Side-chain replacements in a minibinder against an ATP synthase delta/epsilon domain

A binder for this site must cover exposed hydrophobic side chains on β-strands while accommodating the acidic and basic groups among them, which are costly to bury without a partner. The target is the ATP synthase F1 complex delta/epsilon subunit N-terminal domain-containing protein from the Parcubacteria group, and the binder is a helical protein of 76 residues. All structures here are computed, and every statement about binding is a prediction drawn from them rather than a measurement.

Target sequence: MKLFIYSLKNTLFESEAESLTCETVNGQITILNNHEPLITLLKDGVIKIIDKNQKASYIQTMGGFLEIRGSNEVRCIIDQNITSQNEN

Starting binder sequence: MSDLERVKRIYETKKPADALLEVLKLIRDKAKEKDLDVLAEFFEETVKEAEAHKGDGAVMANLYKIGKKGVKLLFQ

Modelled complex:
């Protein structure tokens, strides 16, 4: 699937992904290729991404939004003010 | 009138589903105004979802939670 990760201000990156595991307000979900369309709220937690090379990437978020499009596209818009507490 | 007071007025004066739809549109428009194109596009999809599923309580409850986050992010 085509995965887009955005902050509120910026595009963070684009990647090809085989799976996305994230925490939603309705529980943890794992998204694979060609998932049905979905619009939901992300809660605080970790987004786990498995790419086509079996590499795991982890993104910490303070919540955000998840959109699954019918075109095998997944978009996360994350609240990434996470470093403000760690940088003080 | 602040944006937060405008949102409160909408919820006070309209039926819940109509109020949510209007608030989602305000969030979309505010995101466009701030040049947050991806966020604006996301909230456009929430508007479409609300229009298509206005009688579906589970969909509307989910969109209400999304709307609350949008208000917090853009109108504070």
């Amino acid at each position: 699937m085509k995965l887009f990760i955005y902050s509120l201000k910026n595009t963070l990156f684009e990647s090809e992904a085989e799976s996305l595991t994230c925490e939603t307000v309705n529980g943890q979900i794992t998204i694979l290729n060609n998932h049905e369309p979905l619009i939901t709220l992300l809660k605080d937690g970790v987004i786990k991404i498995i790419d086509k090379n079996q590499k795991a990437s982890y993104i910490q978020t303070m919540g955000g939004f998840l959109e699954i499009r019918g075109s095998n596209e997944v978009r996360c818009i994350i609240d990434q003010n996470i470093t403000s507490q760690n940088e003080n | 009138m602040s944006d937060l007071e405008r949102v409160k007025r909408i919820y006070e004066t309209k039926k819940p589903a109509d109020a949510l739809l209007e608030v989602l549109k305000l969030i979309r428009d505010k995101a466009k105004e701030k040049d947050l194109d991806v966020l604006a596009e996301f909230f456009e999809e929430t508007v479409k979802e609300a229009e298509a599923h206005k009688g579906d309580g589970a969909v509307m409850a989910n969109l209400y939670k999304i709307g609350k986050k949008g208000v917090k992010l853009l109108f504070q």

The starting binder engages through helices 3 and 4, whose V38, L39, F42, F43, I66, K69 and L73 lie against a surface that includes target Y6, L8, I39, L41, F65 and I77. Each round is compared with the parent, meaning the best design up to that point. Replacements always refer to the binder.

Round 1 introduces L36E, and predicted binding is essentially unchanged. In the binder's loop, L36 only grazes target L8 and K9, and the glutamate grazes L8 alone. No salt bridge forms with the nearby lysine, so the added charge appears to have little to act on. The parent is retained.

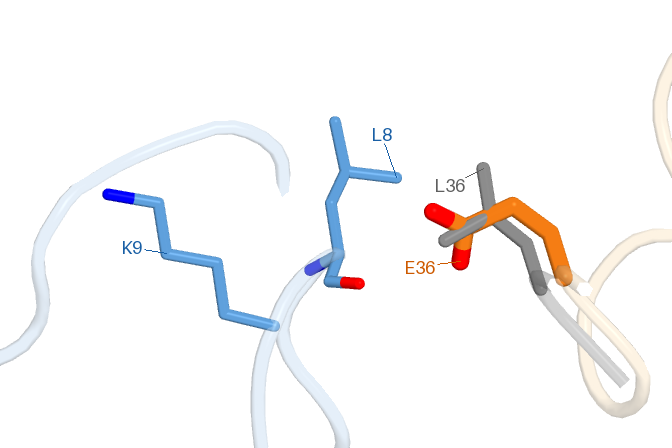
L36E near target L8 and K9, with the old side chain in gray, the new one in orange and target residues in blue. Each close-up shows one of several predicted models, with close polar atoms joined by dashes; only those that persist from model to model count as bonds in the text.

In round 2, L36M/E41D gives a better predicted binder. The flexible methionine rests against target K9, which leucine hardly reached. On helix 3, the shorter aspartate gives up the salt bridges of binder E41 to target R69 and R75 and has no persistent contact in this model. The contacts do not reveal which change is responsible, and both enter the new parent.

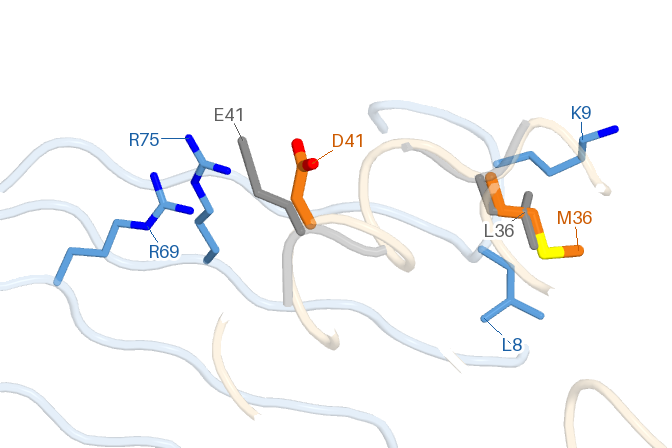
L36M/E41D with target L8, K9, R69 and R75.

Round 3 tests F43L/I66T, and the modelled interface deteriorates sharply. In the parent, binder F43 on helix 3 and I66 on helix 4 both lie against target F65, with I66 also reaching target I39 and T40. The variant cannot be placed reliably on the target. Removing a ring and adding a hydroxyl probably weakens this nonpolar cluster, though either could dominate. Neither is kept.

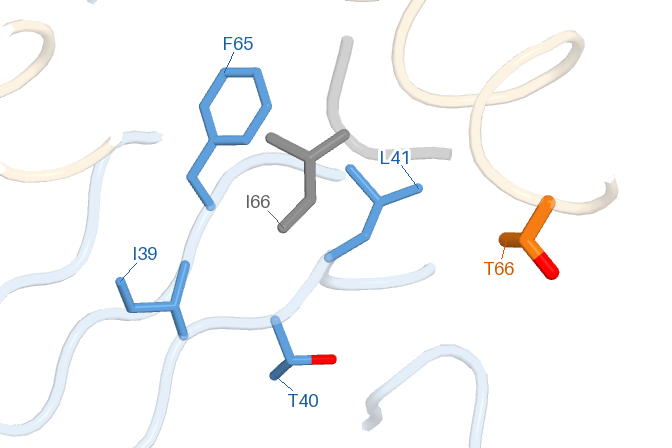
I66T, overlaid on the parent's pose, with target I39, T40, L41 and F65.

L39Q, in round 4, brings a large predicted loss. Binder L39 on helix 3 sits against target F65 and I77. Glutamine keeps I77, touches target L8 and hydrogen-bonds to its backbone, but leaves F65. Elsewhere, binder I66 gains target L41 while binder M36 loses target K9. The hydrogen bond seems a poor exchange for nonpolar cover of the phenyl ring, and leucine stays.

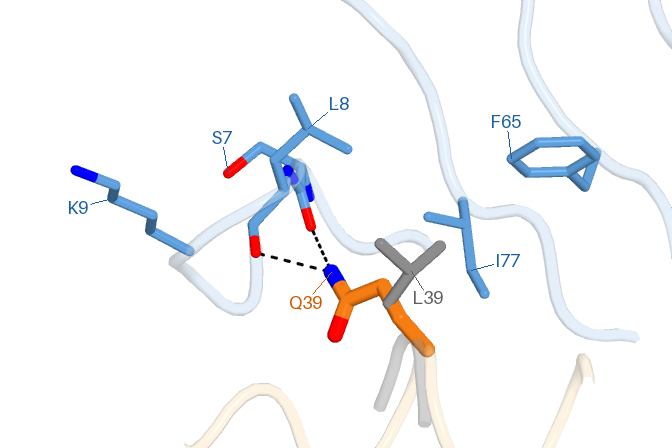
L39Q with target S7, L8, K9, F65 and I77.

With F43I/K69I, round 5 underperforms badly in silico. Binder K69 on helix 4 serves two purposes in the parent, laying its carbon chain against target L41 and F65 and pairing its amine with target D79. Isoleucine cannot supply that charge, nor can it supply the ring of binder F43 beside target F65. No dependable binding mode emerges, the two effects cannot be separated, and the pair is dropped.

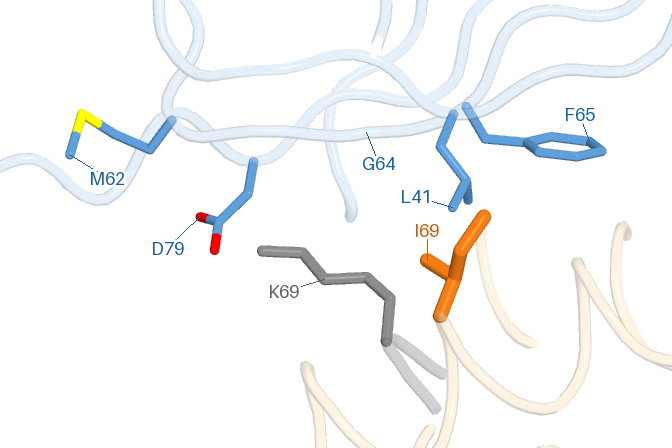
K69I with target L41, M62, G64, F65 and D79.

Round 6 makes K34L, with no appreciable predicted effect. Binder K34 on helix 2 only brushes target K9, and leucine has no lasting contact. The position is probably too peripheral for added hydrophobicity to matter, and the parent stands.

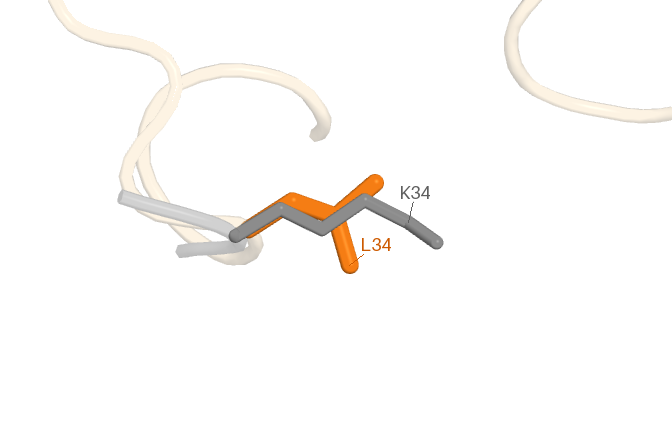
K34L, with no target residue near enough to be drawn.

In round 7, R9E/M36L performs on a par with the parent in silico. Binder position 9 on helix 1 stays clear of the target with either charge. Restoring leucine at binder position 36 reduces the packing on target K9 to a glancing touch of L8 and K9. Unless the two changes offset each other, methionine contributes little, which cautions against crediting it for round 2. The parent keeps R9 and M36.

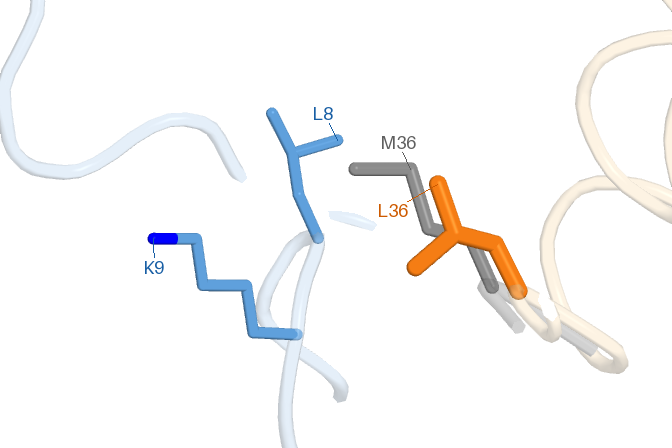
M36L with target L8 and K9.

The F43L/L73Q variant of round 8 is a far poorer predicted binder. Binder L73 on helix 4 ordinarily covers target L8 and F65, so this pair alters two neighbors of F65, making one smaller and the other polar. The model again finds no convincing placement. Loss of binder F43 is common to all the placement failures so far, which is suggestive but does not isolate it. Both replacements are discarded.

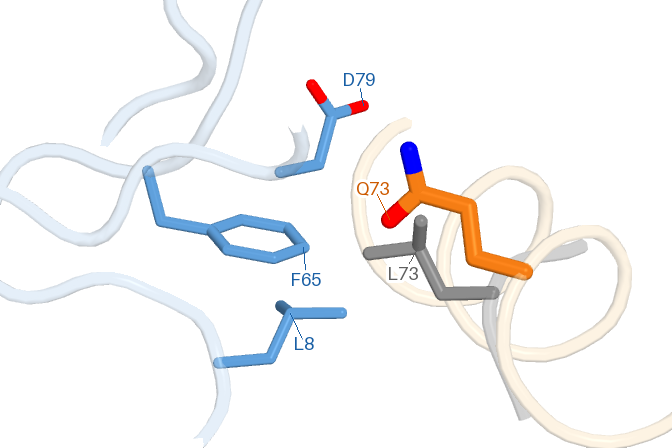
L73Q, overlaid on the parent's pose, with target L8, F65 and D79.

Round 9 combines T46L/L73R and is expected to reduce affinity. On helix 3, leucine packs against target I39, which binder T46 scarcely met. Binder R73 forms a salt bridge to target D79 but abandons L8 and F65. Binder E45 also pairs with target R69, and binder I66 reaches target L41. The new contacts do not add up to a benefit, perhaps because arginine brings charge to a hydrophobic edge, although L46 may share the cost. The parent is unchanged.

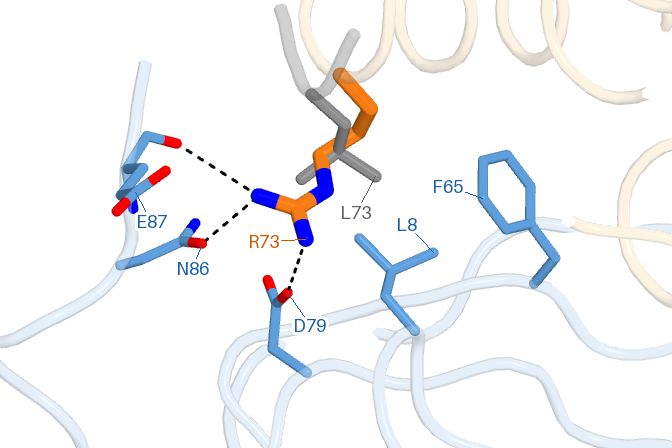
L73R with target L8, F65, D79, N86 and E87.

L73V, in round 10, leaves the modelled interface about as good as before. Valine retains target L8 and lets go of F65. Contact with that ring from binder position 73 therefore seems dispensable, at least when the side chain remains small and nonpolar. With no advantage to valine, leucine is retained.

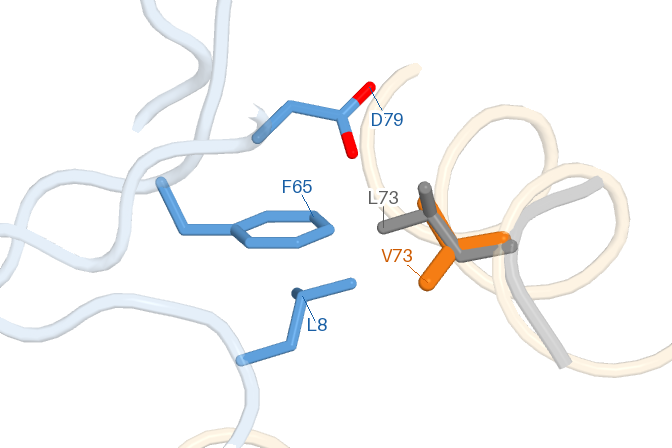
L73V with target L8, F65 and D79.

Round 11 introduces T46R, and the modelled interface improves. Where threonine barely reached target I39, arginine lies against it and forms a salt bridge with target E67. A long carbon chain ending in a positive charge plausibly suits this junction of nonpolar and acidic surface. The gain comes even though binder I66 loses target T40 and binder K69 loses its bridge to target D79. This variant becomes the parent.

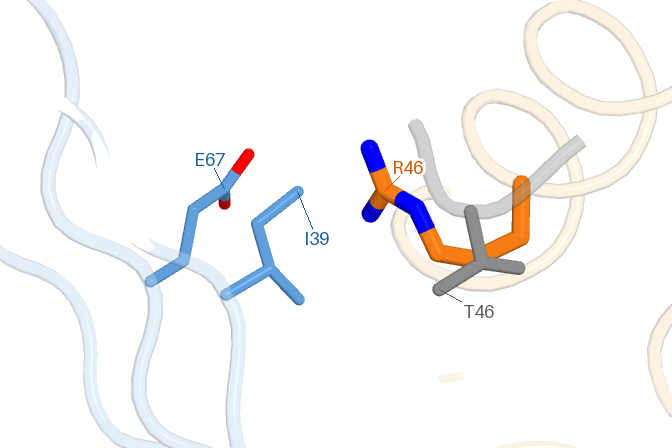
T46R with target I39 and E67.

F43W/E49R, in round 12, is expected to reduce affinity severely. Binder F43 lies against target F65, whereas binder E49, further along helix 3, only skims target I39. The variant has no trustworthy bound arrangement. The bulkier indole may not fit where a phenyl ring does, suggesting that aromaticity alone is insufficient, but the charge reversal could also contribute. Neither is carried forward.

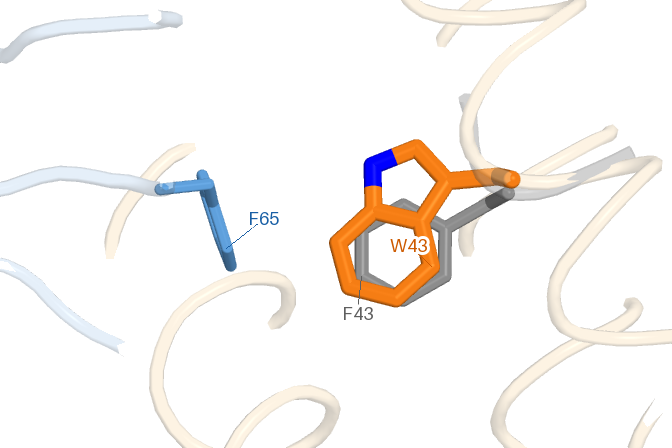
F43W with target F65.

In round 13, V38Q/K54P outperforms the parent in silico. Glutamine on helix 3 preserves the packing of valine against target Y6 and I77 and adds a hydrogen bond to target R75. Binder position 54 lies in a loop away from the target, where proline might restrict backbone motion. The hydrogen bond is the more visible explanation, but neither change is tested alone. Both pass into the new parent.

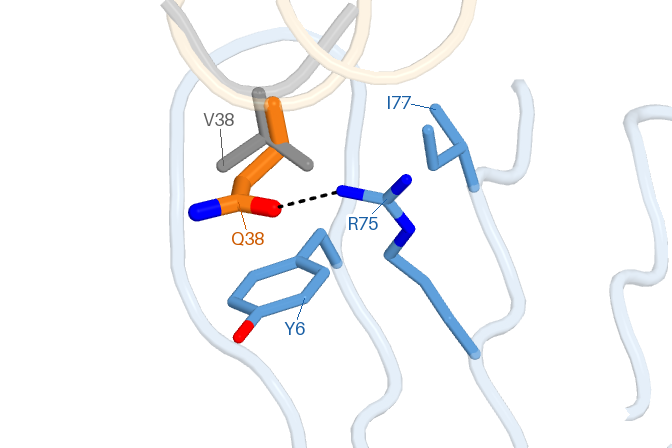
V38Q with target Y6, R75 and I77.

Round 14 makes L39I and yields a poorer predicted binder. Isoleucine touches target L8 and I77 but, like glutamine earlier, misses F65, and binder I66 loses its contact with target I39. Since the two isomers differ in branching rather than size, the position appears to need the shape of leucine as well as its hydrophobicity. Binder L39 remains.

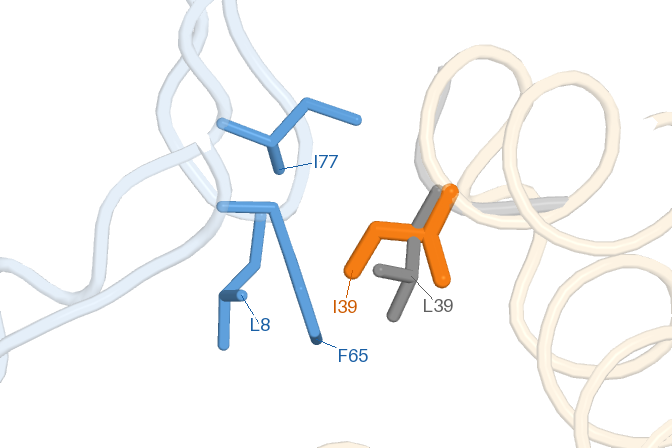
L39I with target L8, F65 and I77.

D35N/Q38L, in round 15, produces a steep predicted loss. Binder loop position 35 grazes target K9 with or without its charge. Leucine at binder position 38 holds target Y6 but loses both I77 and the hydrogen bond to R75, while binder F42 parts from target E67. These losses point toward position 38, without excluding a role for the neutralized aspartate. The pair is rejected.

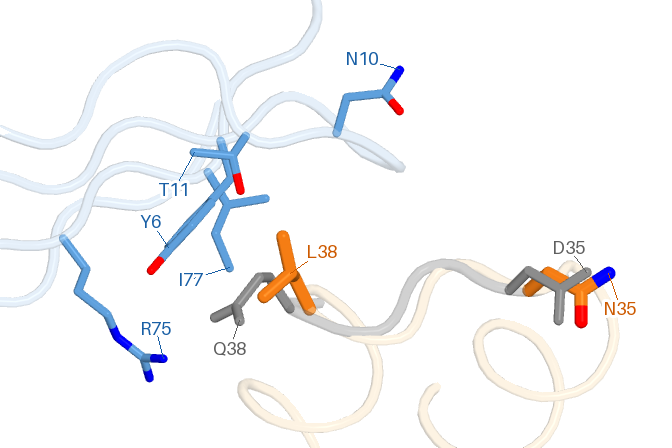
D35N/Q38L with target Y6, N10, T11, R75 and I77.

With Q38R/L73F in round 16, the modelled interface deteriorates markedly. Binder R38 likewise keeps only target Y6 and may repel target R75, which loses the salt bridge it makes with binder D41 in the current parent. Binder L73 now lies against target F65 and D79, and phenylalanine extends this to L8 and G64. Binder E45 pairs with target R69 but also approaches the like-charged E67. The broader packing does not rescue the variant, and the parent stands.

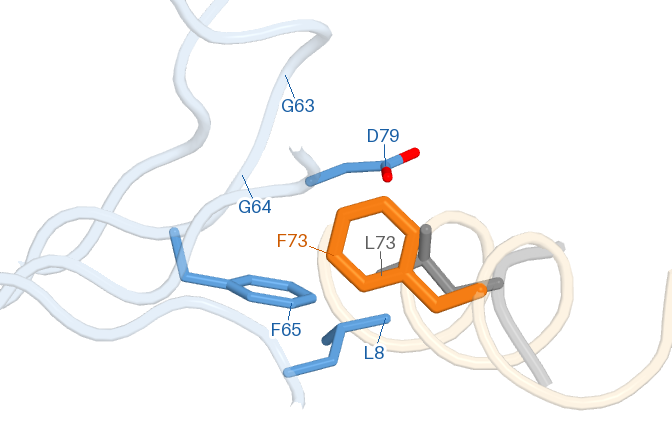
L73F with target L8, G63, G64, F65 and D79.

Round 17 tests Y11F/I66F, which underperforms in silico. Binder position 11 on helix 1 makes no sustained target contact before or after. Binder F66 adds target T40 and L41 to the I39 and F65 contacts of isoleucine. However, binder R46 loses target I39 and E67, binder F42 loses E67, and binder E45 moves near that acid while pairing with target R75. The larger ring may displace helix 3, although an internal effect of Y11F is possible. Neither is adopted.

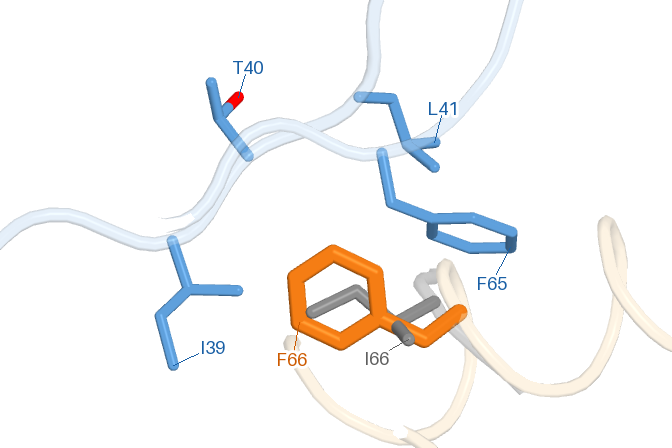
I66F with target I39, T40, L41 and F65.

The best design overall is the round 13 variant, carrying L36M/V38Q/E41D/T46R/K54P. It is a far better predicted binder than the starting design, and its interface is modelled with confidence.

Final binder sequence: MSDLERVKRIYETKKPADALLEVLKLIRDKAKEKDMDQLADFFEERVKEAEAHPGDGAVMANLYKIGKKGVKLLFQ

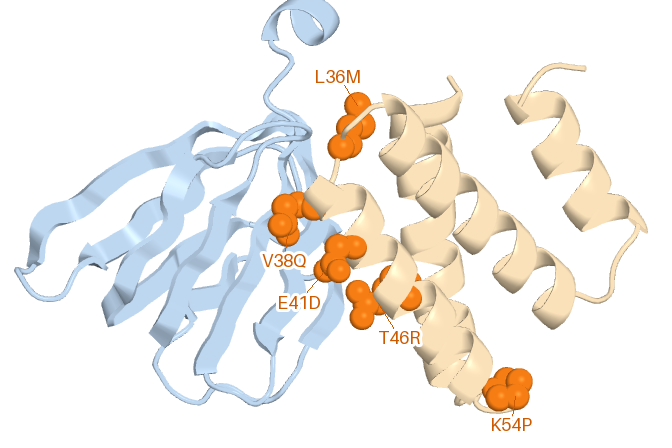
The final complex, with the target in pale blue, the binder in pale orange and side chains that differ from the start as orange spheres.

The predictions favor a closely fitted nonpolar cluster around target F65, formed by binder L39, F42, F43, I66 and the carbon chain of K69, and extending to target I39, L41 and I77. Leucine is preferred at binder position 39. Phenylalanine at 43 and isoleucine at 66 are the safest choices, although their alternatives appear only in pairs, while 73 accepts leucine or valine. Binder N62, never varied, hydrogen-bonds to the backbone of target I39.

At the rim, the predictions favor side chains that combine packing with a complementary polar tip: binder R46 across target I39 and E67, and binder Q38 across target Y6 and I77 to R75, which also pairs with binder D41. Binder positions 34 and 36 appear permissive. The changes to avoid are polar or β-branched residues at binder position 39 and, more tentatively, larger rings in the central cluster, leucine or arginine at 38, and new salt bridges obtained at the expense of hydrophobic cover.